The target is a CBS domain protein. Its binding site spans loops, strands and helices, and mixes nonpolar surface with exposed backbone and charged side chains.

Target sequence: MRVRNVMSTDVLAIDAEESVRDAVGRMLDRETGSVVVEKDGNPAGILTKVDVMTAGHEHDRPLSEIPVYAAASHPLITVEPSATVRAAAARMFDYGVHHLPVADGLDLVGVVTATDLLEAQDDLLREAHETDERRTEWED

The starting design, a helical minibinder of 68 residues: SRTKQELINRLKELQEEAKDDPKLLKWAEDTEAYVRLVSDEEFDKDPQFLQNTRVNIEIIEDILKRLQ

Modelled complex:
């Protein structure tokens, strides 16, 4: 199973100099836990819900006064769409991250999360079980 | 790798330029750490590392330019 099979392709992005408040608004509108930080369409980092909470605590200022670059995680840690989900999980573990933007060469094509990988593992096991049940029904 | 060392050198220059902005300084430092963590072979073979590093450098440069 590959990253492209489990990733979200609805990639939200925000310019590094926009406010954290704007980033939160986009997260809420799309019901997502992360936003890719970019400049001129080029991804450079990621801002997560945890990053927002940390920024609020550390800066002790309105989120509208905190630029995204001051709160986001940099640089971007990415994975290829052709990578296995096992390799993606290993990268999350090695770098201590739970969200990986998916890059195909120079193009950002998705985001895969630790939750996505866990759900894909459960779906794969269920699909194998259902396949075994169908095969059993067709045996002579 | 020559390209990897060139990026590290630029990131060190940016750290000096960003000395008075703790957030940009940290960004440049973390980007250098990222580049150093990746092996020369992996860096040279996977365009994502080079692309990511260059974009981070460009953003830091743009922000520093506007603060002047």
């Amino acid at each position: 199973m590959r990253v492209r099979n489990v990733m979200s392709t609805d990639v939200l992005a925000i310019d590094a100099e926009e406010s954290v408040r704007d980033a939160v608004g986009r997260m809420l509108d799309r019901e997502t836990g992360s936003v890719v930080v970019e400049k001129d369409g080029n991804p450079a980092g990621i801002l997560t819900k945890v990053d927002v909470m940390t920024a609020g605590h550390e800066h002790d200022r309105p989120l509208s006064e905190i630029p995204v670059y001051a709160a986001a995680s940099h640089p971007l840690i990415t994975v290829e769409p052709s990578a296995t989900v096992r390799a993606a999980a290993a990268r999350m573990f090695d770098y201590g991250v739970h969200h990986l933007p998916v890059a195909d060469g120079l193009d950002l094509v998705g985001v895969v999360t630790a939750t996505d990988l866990l759900e894909a593992q459960d779906d794969l096991l269920r699909e194998a079980h259902e396949t075994d049940e169908r095969r059993t029904e067709w045996e002579d | 790798s020559r390209t990897k060392q060139e990026l590290i050198n630029r990131l060190k220059e940016l750290q000096e330029e960003a000395k008075d902005d703790p957030k940009l300084l940290k960004w440049a430092e973390d980007t250098e750490a990222y580049v150093r963590l990746v092996s020369d072979e992996e860096f040279d073979k996977d365009p994502q590392f080079l692309q990511n590093t260059r974009v981070n450098i460009e953003i830091i440069e743009d922000i520093l330019k506007r603060l002047q």

The binder meets the site mainly through helices 2 and 4. Each trial mutates the best design so far, called the incumbent, and is compared with it. All structures and outcomes are computed predictions of the interface, and none is measured.

Trial 1 makes I63A in helix 4, where the isoleucine rests against target Y69. Adding I63A should leave binding about the same, and the starting design remains the incumbent. The variant cannot be placed reliably on the target, so its contacts offer no explanation.

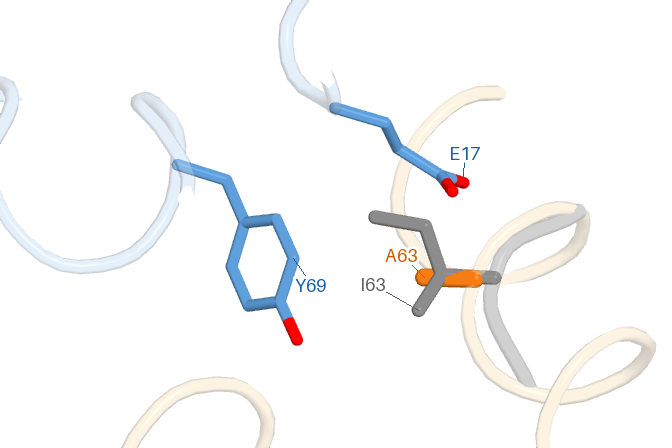
I63A, laid onto the earlier design's pose, with the old side chain gray, the new one orange and target E17 and Y69 blue. The close-ups each come from a single predicted structure, whose polar contacts are dashed; the description keeps to bonds found in a majority of the models.

Trial 2 makes W27M in helix 2, replacing a tryptophan that lies against target Y69 and H74. Bearing W27M, the binder is predicted to bind far more strongly and becomes the incumbent. Methionine keeps both partners, while binder E58 gains contact with target K39 and binder I59 with target A16. The smaller side chain may let helix 4 settle closer.

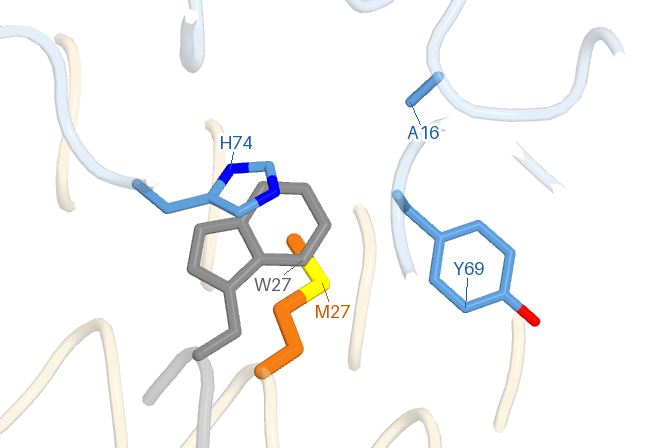
W27M with target A16, Y69 and H74.

Trial 3 makes D62Y in helix 4, where the aspartate forms a salt bridge with target K39. After D62Y, predicted affinity is far lower. Tyrosine lies against target E17 and K39 without the bridge, while binder K23 loses target H59, and binder L24 and M27 lose target Y69. The charge pair probably helps hold the whole binder in position.

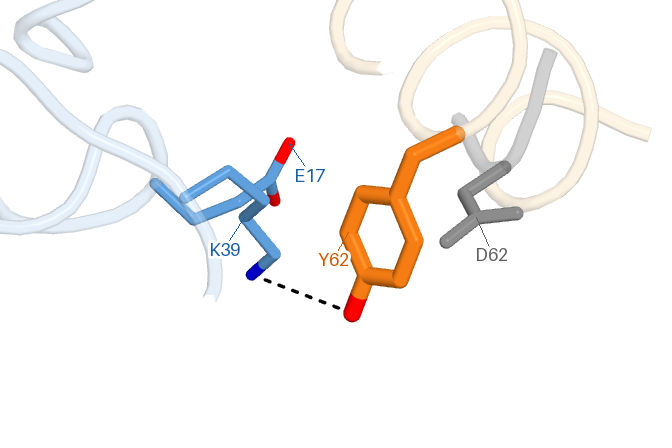
D62Y with target E17 and K39.

Trial 4 combines K23L and R66L. The lysine, in helix 2, touches target H59, P67 and A70, and the arginine, in helix 4, forms a salt bridge with target E17. Adding both should make binding much weaker. L23 keeps the lysine's partners and adds target R61, but L66 hardly reaches E17, and binder Q51 loses target L106. The missing bridge is the likelier cause, although neither mutation is tested alone.

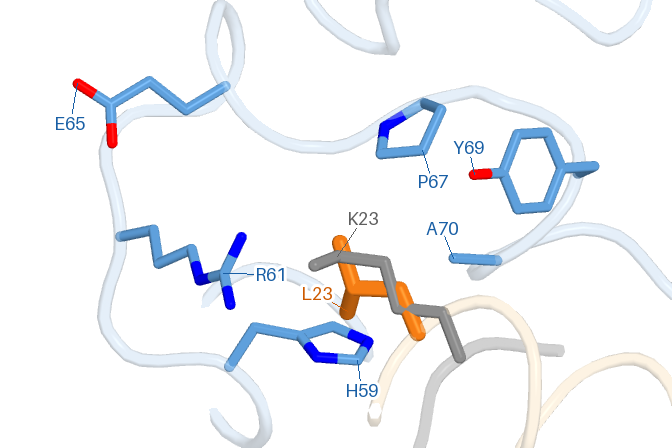
K23L with target H59, R61, P67 and A70.

Trial 5 combines F49Y and D62E in helix 4. The phenylalanine grazes target L76, I77, R91 and Y95, and the aspartate pairs with target K39. With these mutations, the binder is expected to bind less strongly. Y49 only brushes R91, and binder M27 loses target Y69. E62 keeps the bridge but approaches target E17, and binder D46 nears target E80, so repulsion between acids may contribute.

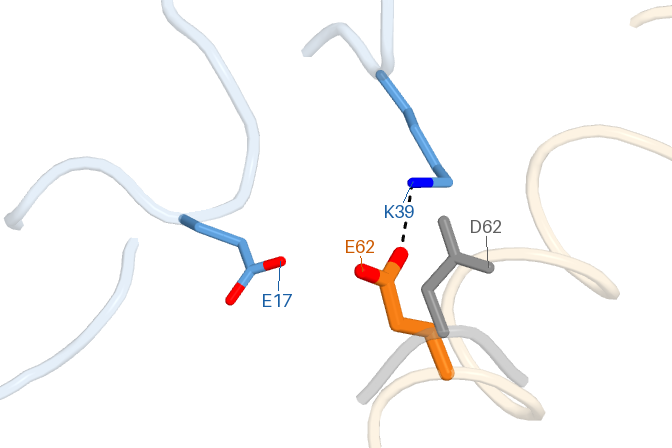
D62E with target E17 and K39.

Trial 6 combines L24I, F49W and D62Y. The leucine, in helix 2, touches target Y69, the phenylalanine skims the patch around target I77, and the aspartate bridges to target K39. After these mutations, computed affinity is far lower. No dependable pose emerges, so the new contacts are unknown. D62Y, already costly alone, could account for the drop.

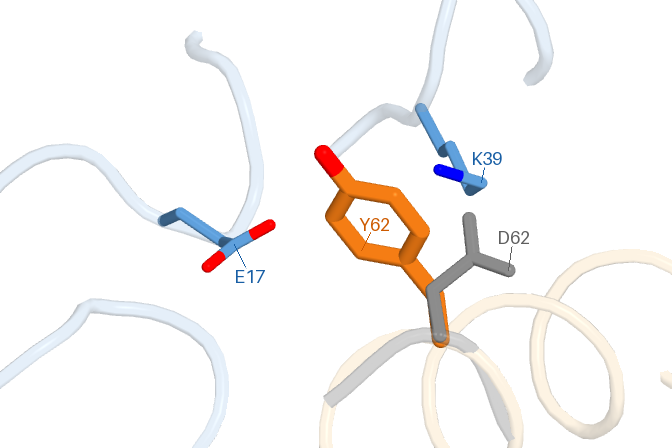
D62Y, laid onto the earlier design's pose, with target E17 and K39.

Trial 7 combines N56T and D62K in helix 4. The asparagine hydrogen-bonds to the backbone of target A44 and touches target H74, while the aspartate pairs with target K39. Adding both should weaken binding greatly. T56 meets target P75 without the backbone bond, and K62 bridges to target E17 and touches target Y69. Helix 2 also loses its contacts from K23 to target H59 and A70. Both original polar links may help align the binder, but their effects are not separated.

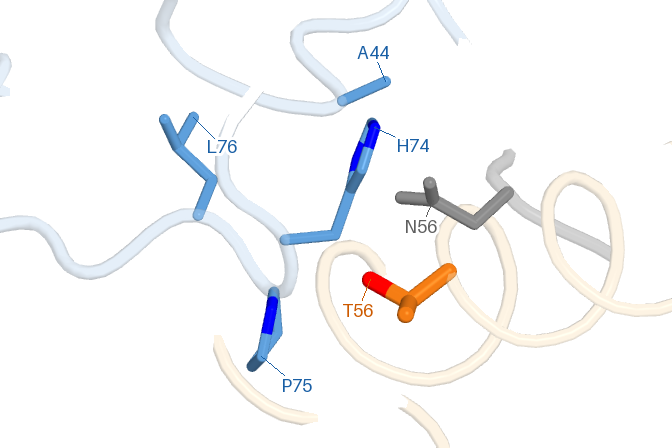
N56T with target A44, H74, P75 and L76.

Trial 8 combines K23F and N52T. The lysine lies along target H59, P67 and A70, and the asparagine, in helix 4, touches target L76. Bearing both, the binder is predicted to bind more strongly and becomes the incumbent. F23 extends the lysine's contacts to target R61 and I66, T52 hydrogen-bonds to the L76 backbone, and binder V35 reaches target P75. The gain could come from broader nonpolar packing, the hydrogen bond or both.

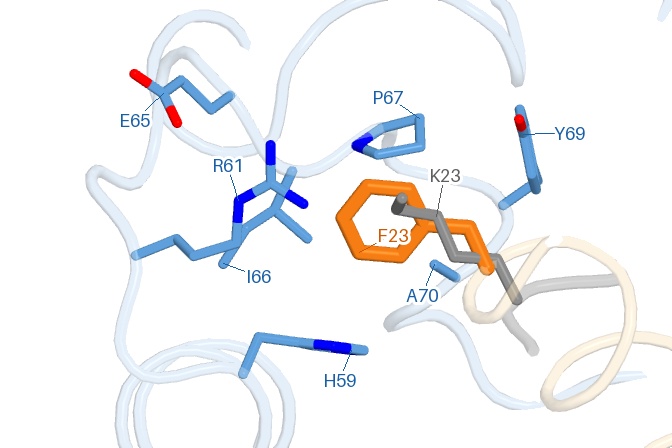
K23F with target H59, R61, I66, P67 and A70.

Trial 9 combines Y34R, I59F and D62P. The tyrosine, in helix 2, covers target S73, H74, P75 and I77. In helix 4, the isoleucine touches target A16 and K39, and the aspartate pairs with K39. After these mutations, predicted affinity is far lower. R34 adds a hydrogen bond to the P75 backbone and F59 adds target E17 and Y69, but P62 makes no lasting contact. Proline removes the salt bridge and tends to disrupt helices, making it the leading suspect.

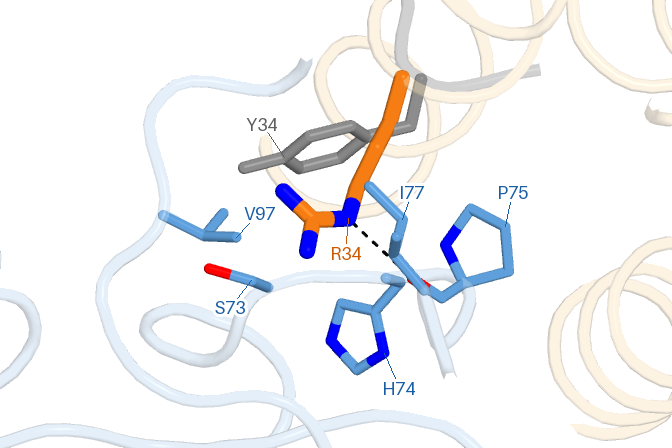
Y34R with target S73, H74, P75 and I77.

Trial 10 makes T52I, replacing the threonine that touches target L76 and hydrogen-bonds to its backbone. Adding T52I should make binding weaker. Isoleucine fits against target A44, P75 and L76, but the bond disappears, as does one from binder Q48 to the backbone of target L106. Nonpolar bulk apparently does not compensate for leaving a backbone group without its partner.

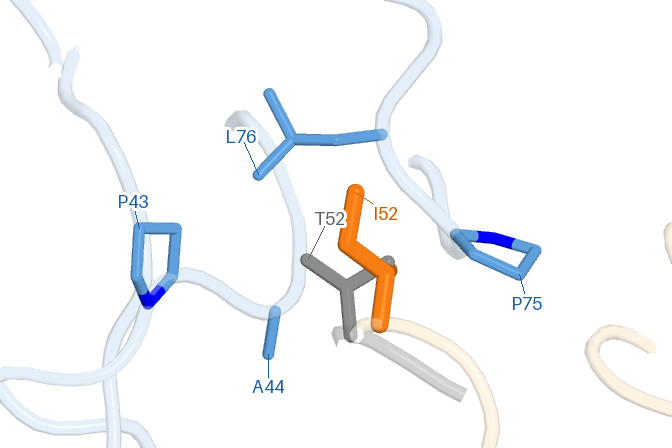
T52I with target P43, A44, P75 and L76.

Trial 11 makes I63W, where the isoleucine now touches target E17 and Y69. Bearing I63W, the binder is expected to bind far less strongly. The pose shifts, placing tryptophan against target K39 and A44 and drawing binder F23 away from target R61, I66 and P67. The ring is probably too large for the original arrangement.

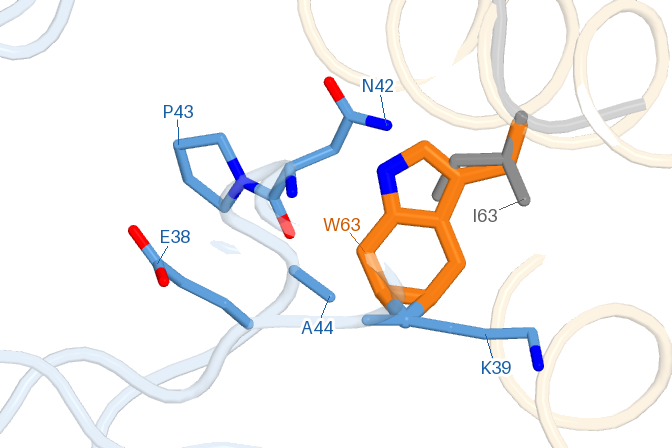
I63W, with the old binder laid onto the new pose, beside target K39, N42, P43 and A44.

Trial 12 combines F23Q, T31E and I63V. The phenylalanine covers target H59, R61, I66, P67 and A70, the threonine in helix 2 grazes target H74 and P75, and the isoleucine meets target E17 and Y69. After these mutations, modelled affinity is far lower. Q23 keeps H59 and A70 and hydrogen-bonds to R61, E31 only brushes H74, and V63 retains just Y69. Reduced packing and an unpaired charge are both plausible causes.

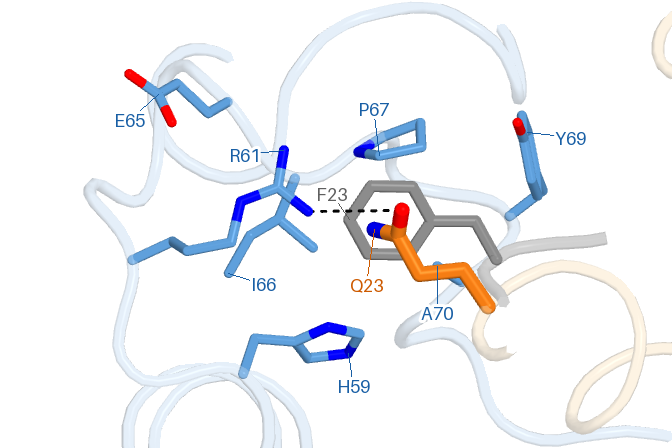
F23Q with target H59, R61, I66, P67 and A70.

Trial 13 makes T53V in helix 4, where the threonine scarcely reaches target P75. Adding T53V should make little difference to binding, and the incumbent stays. Valine sits against P75, as binder T31 and F49 now do, but binder V35 loses that contact and binder F23 loses target I66. The gains and losses seem to cancel.

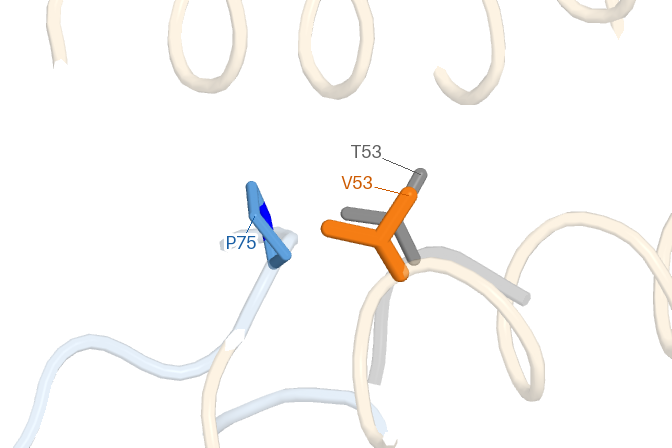
T53V with target P75.

Trial 14 makes Y34R alone, replacing the tyrosine over target S73, H74, P75 and I77. Bearing Y34R, the binder is predicted to bind more strongly and becomes the incumbent. Arginine keeps those contacts and hydrogen-bonds to the P75 backbone, while binder K26 gains contact with target H59. The arginine's long chain likely supplies packing while its tip satisfies an exposed carbonyl. This suggests that the loss in trial 9 comes from the accompanying mutations.

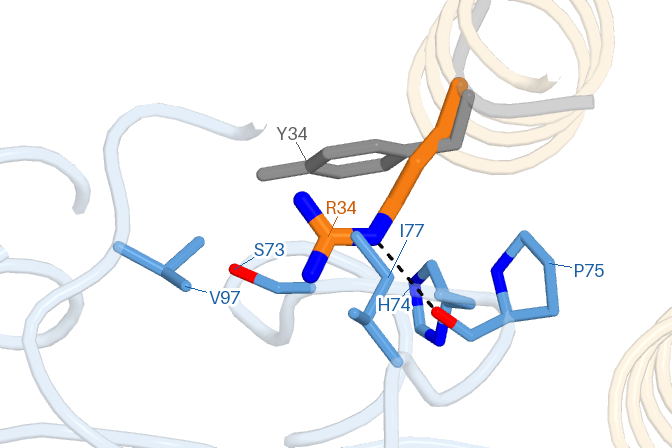
Y34R with target S73, H74, P75 and I77.

Trial 15 combines K26N, D30L and L37V in helix 2. The lysine bridges to target E58 and touches target H59, the aspartate grazes target H74, and the leucine rests on target Y95. After these mutations, predicted affinity is far lower. N26 hydrogen-bonds to the backbone of target N42 and touches target A44, L30 meets target A44 and Y69, and V37 meets target A70. These quite different partners suggest a displaced helix, with no single mutation identifiable as the cause.

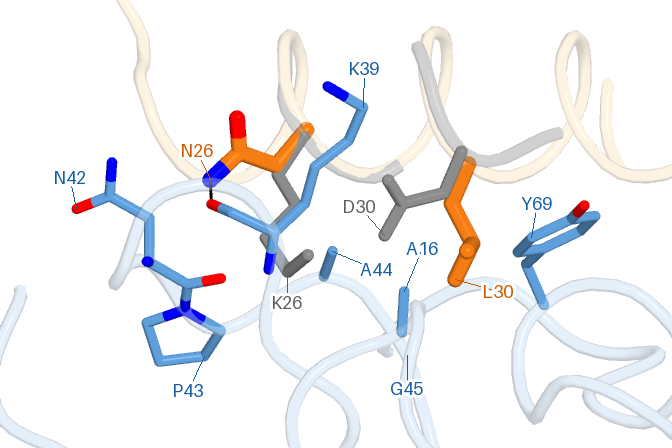
K26N and D30L, with the old binder laid onto the new pose, beside target N42, A44 and Y69.

Trial 16 combines F23I, P47A and Q48M. The phenylalanine covers target H59, R61, I66, P67, Y69 and A70. Early in helix 4, the proline has no stable contact, while the glutamine touches target A103 and hydrogen-bonds to the backbone of target G105. Adding all three should make binding tighter, and they are carried forward. I23 keeps H59, Y69 and A70, A47 brushes target L106, and M48 nestles among target P43, A103, L106 and L108. Methionine plausibly suits this nonpolar patch, though its contribution is not isolated.

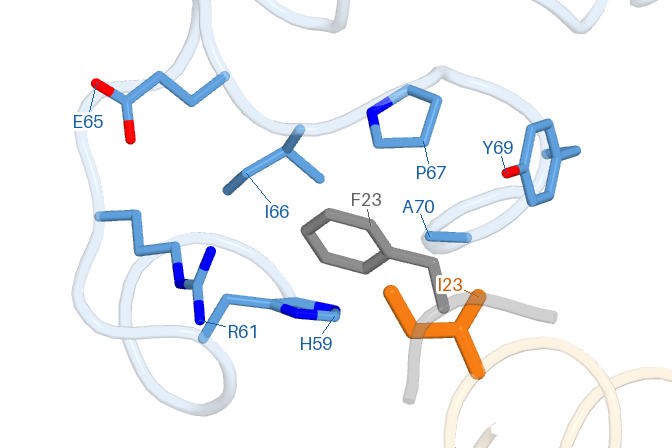
F23I with target H59, R61, I66, P67, Y69 and A70.

Trial 17 makes M27F, where the methionine touches target Y69 and H74 and hydrogen-bonds to H74 through its own backbone. Bearing M27F, the binder is predicted to bind about as strongly, and the incumbent stays. Phenylalanine preserves these interactions, suggesting that the position accepts a ring smaller than tryptophan's.

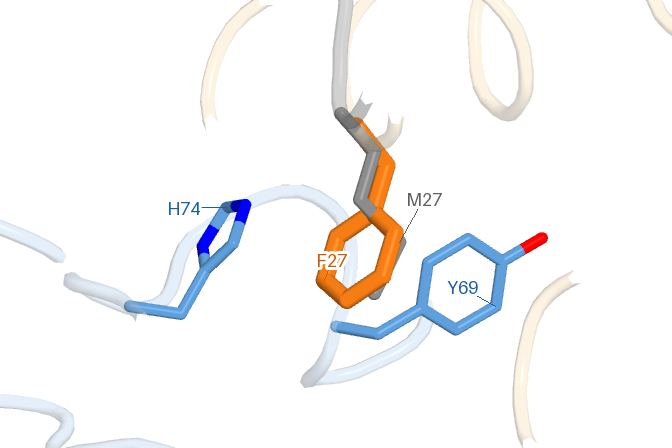
M27F with target Y69 and H74.

Trial 18 makes L37Y, where the leucine now only grazes target Y95. After L37Y, predicted affinity is about the same, and leucine is kept. Tyrosine lies against Y95 and hydrogen-bonds to target D94. These added contacts do not explain the unchanged result.

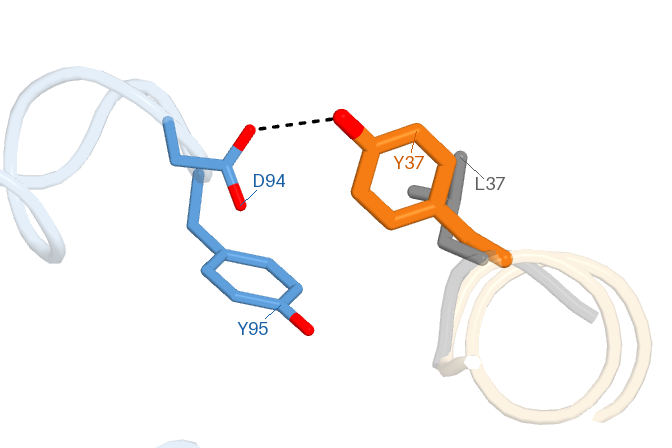
L37Y with target D94 and Y95.

The best design overall comes from trial 16. Relative to the start, it carries K23I, W27M, Y34R, P47A, Q48M and N52T. It is predicted to bind far more strongly than the starting design, and its interface is modelled with confidence.

Final sequence: SRTKQELINRLKELQEEAKDDPILLKMAEDTEARVRLVSDEEFDKDAMFLQTTRVNIEIIEDILKRLQ

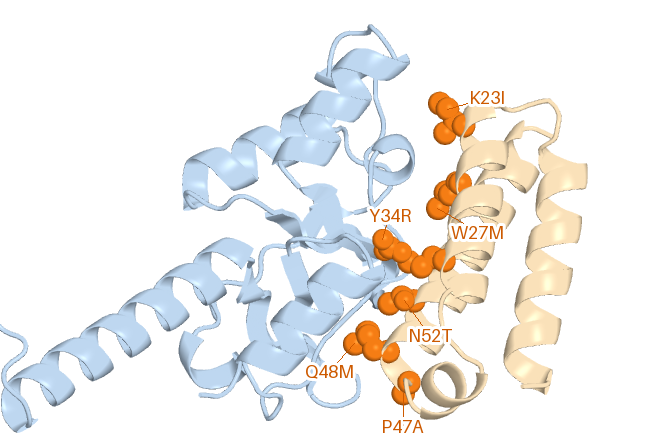
The final complex, with the target pale blue, the binder pale orange and the side chains that differ from the start as orange spheres.

The predictions favor a binder that packs around target Y69 and the loop from S73 to I77 while hydrogen-bonding to exposed backbone. Single mutations give the clearest guidance: methionine or phenylalanine over tryptophan at binder position 27, arginine over tyrosine at 34 to reach the target P75 backbone, and threonine over isoleucine at 52 to reach the target L76 backbone. Aspartate is preferred at binder position 62, opposite target K39, and every variant replacing it has lower predicted affinity.

Combined mutations lend less direct support to isoleucine or phenylalanine at binder position 23, against target H59 and A70, and to methionine at 48, in the patch around target L106. They also favor retaining binder N56 for the target A44 backbone and binder R66 for target E17. The predictions disfavor tryptophan at binder position 63 and, more generally, trading these salt bridges or the bond to target L76 for bulk. Added contact from valine at binder position 53 or tyrosine at 37 brings no clear predicted gain.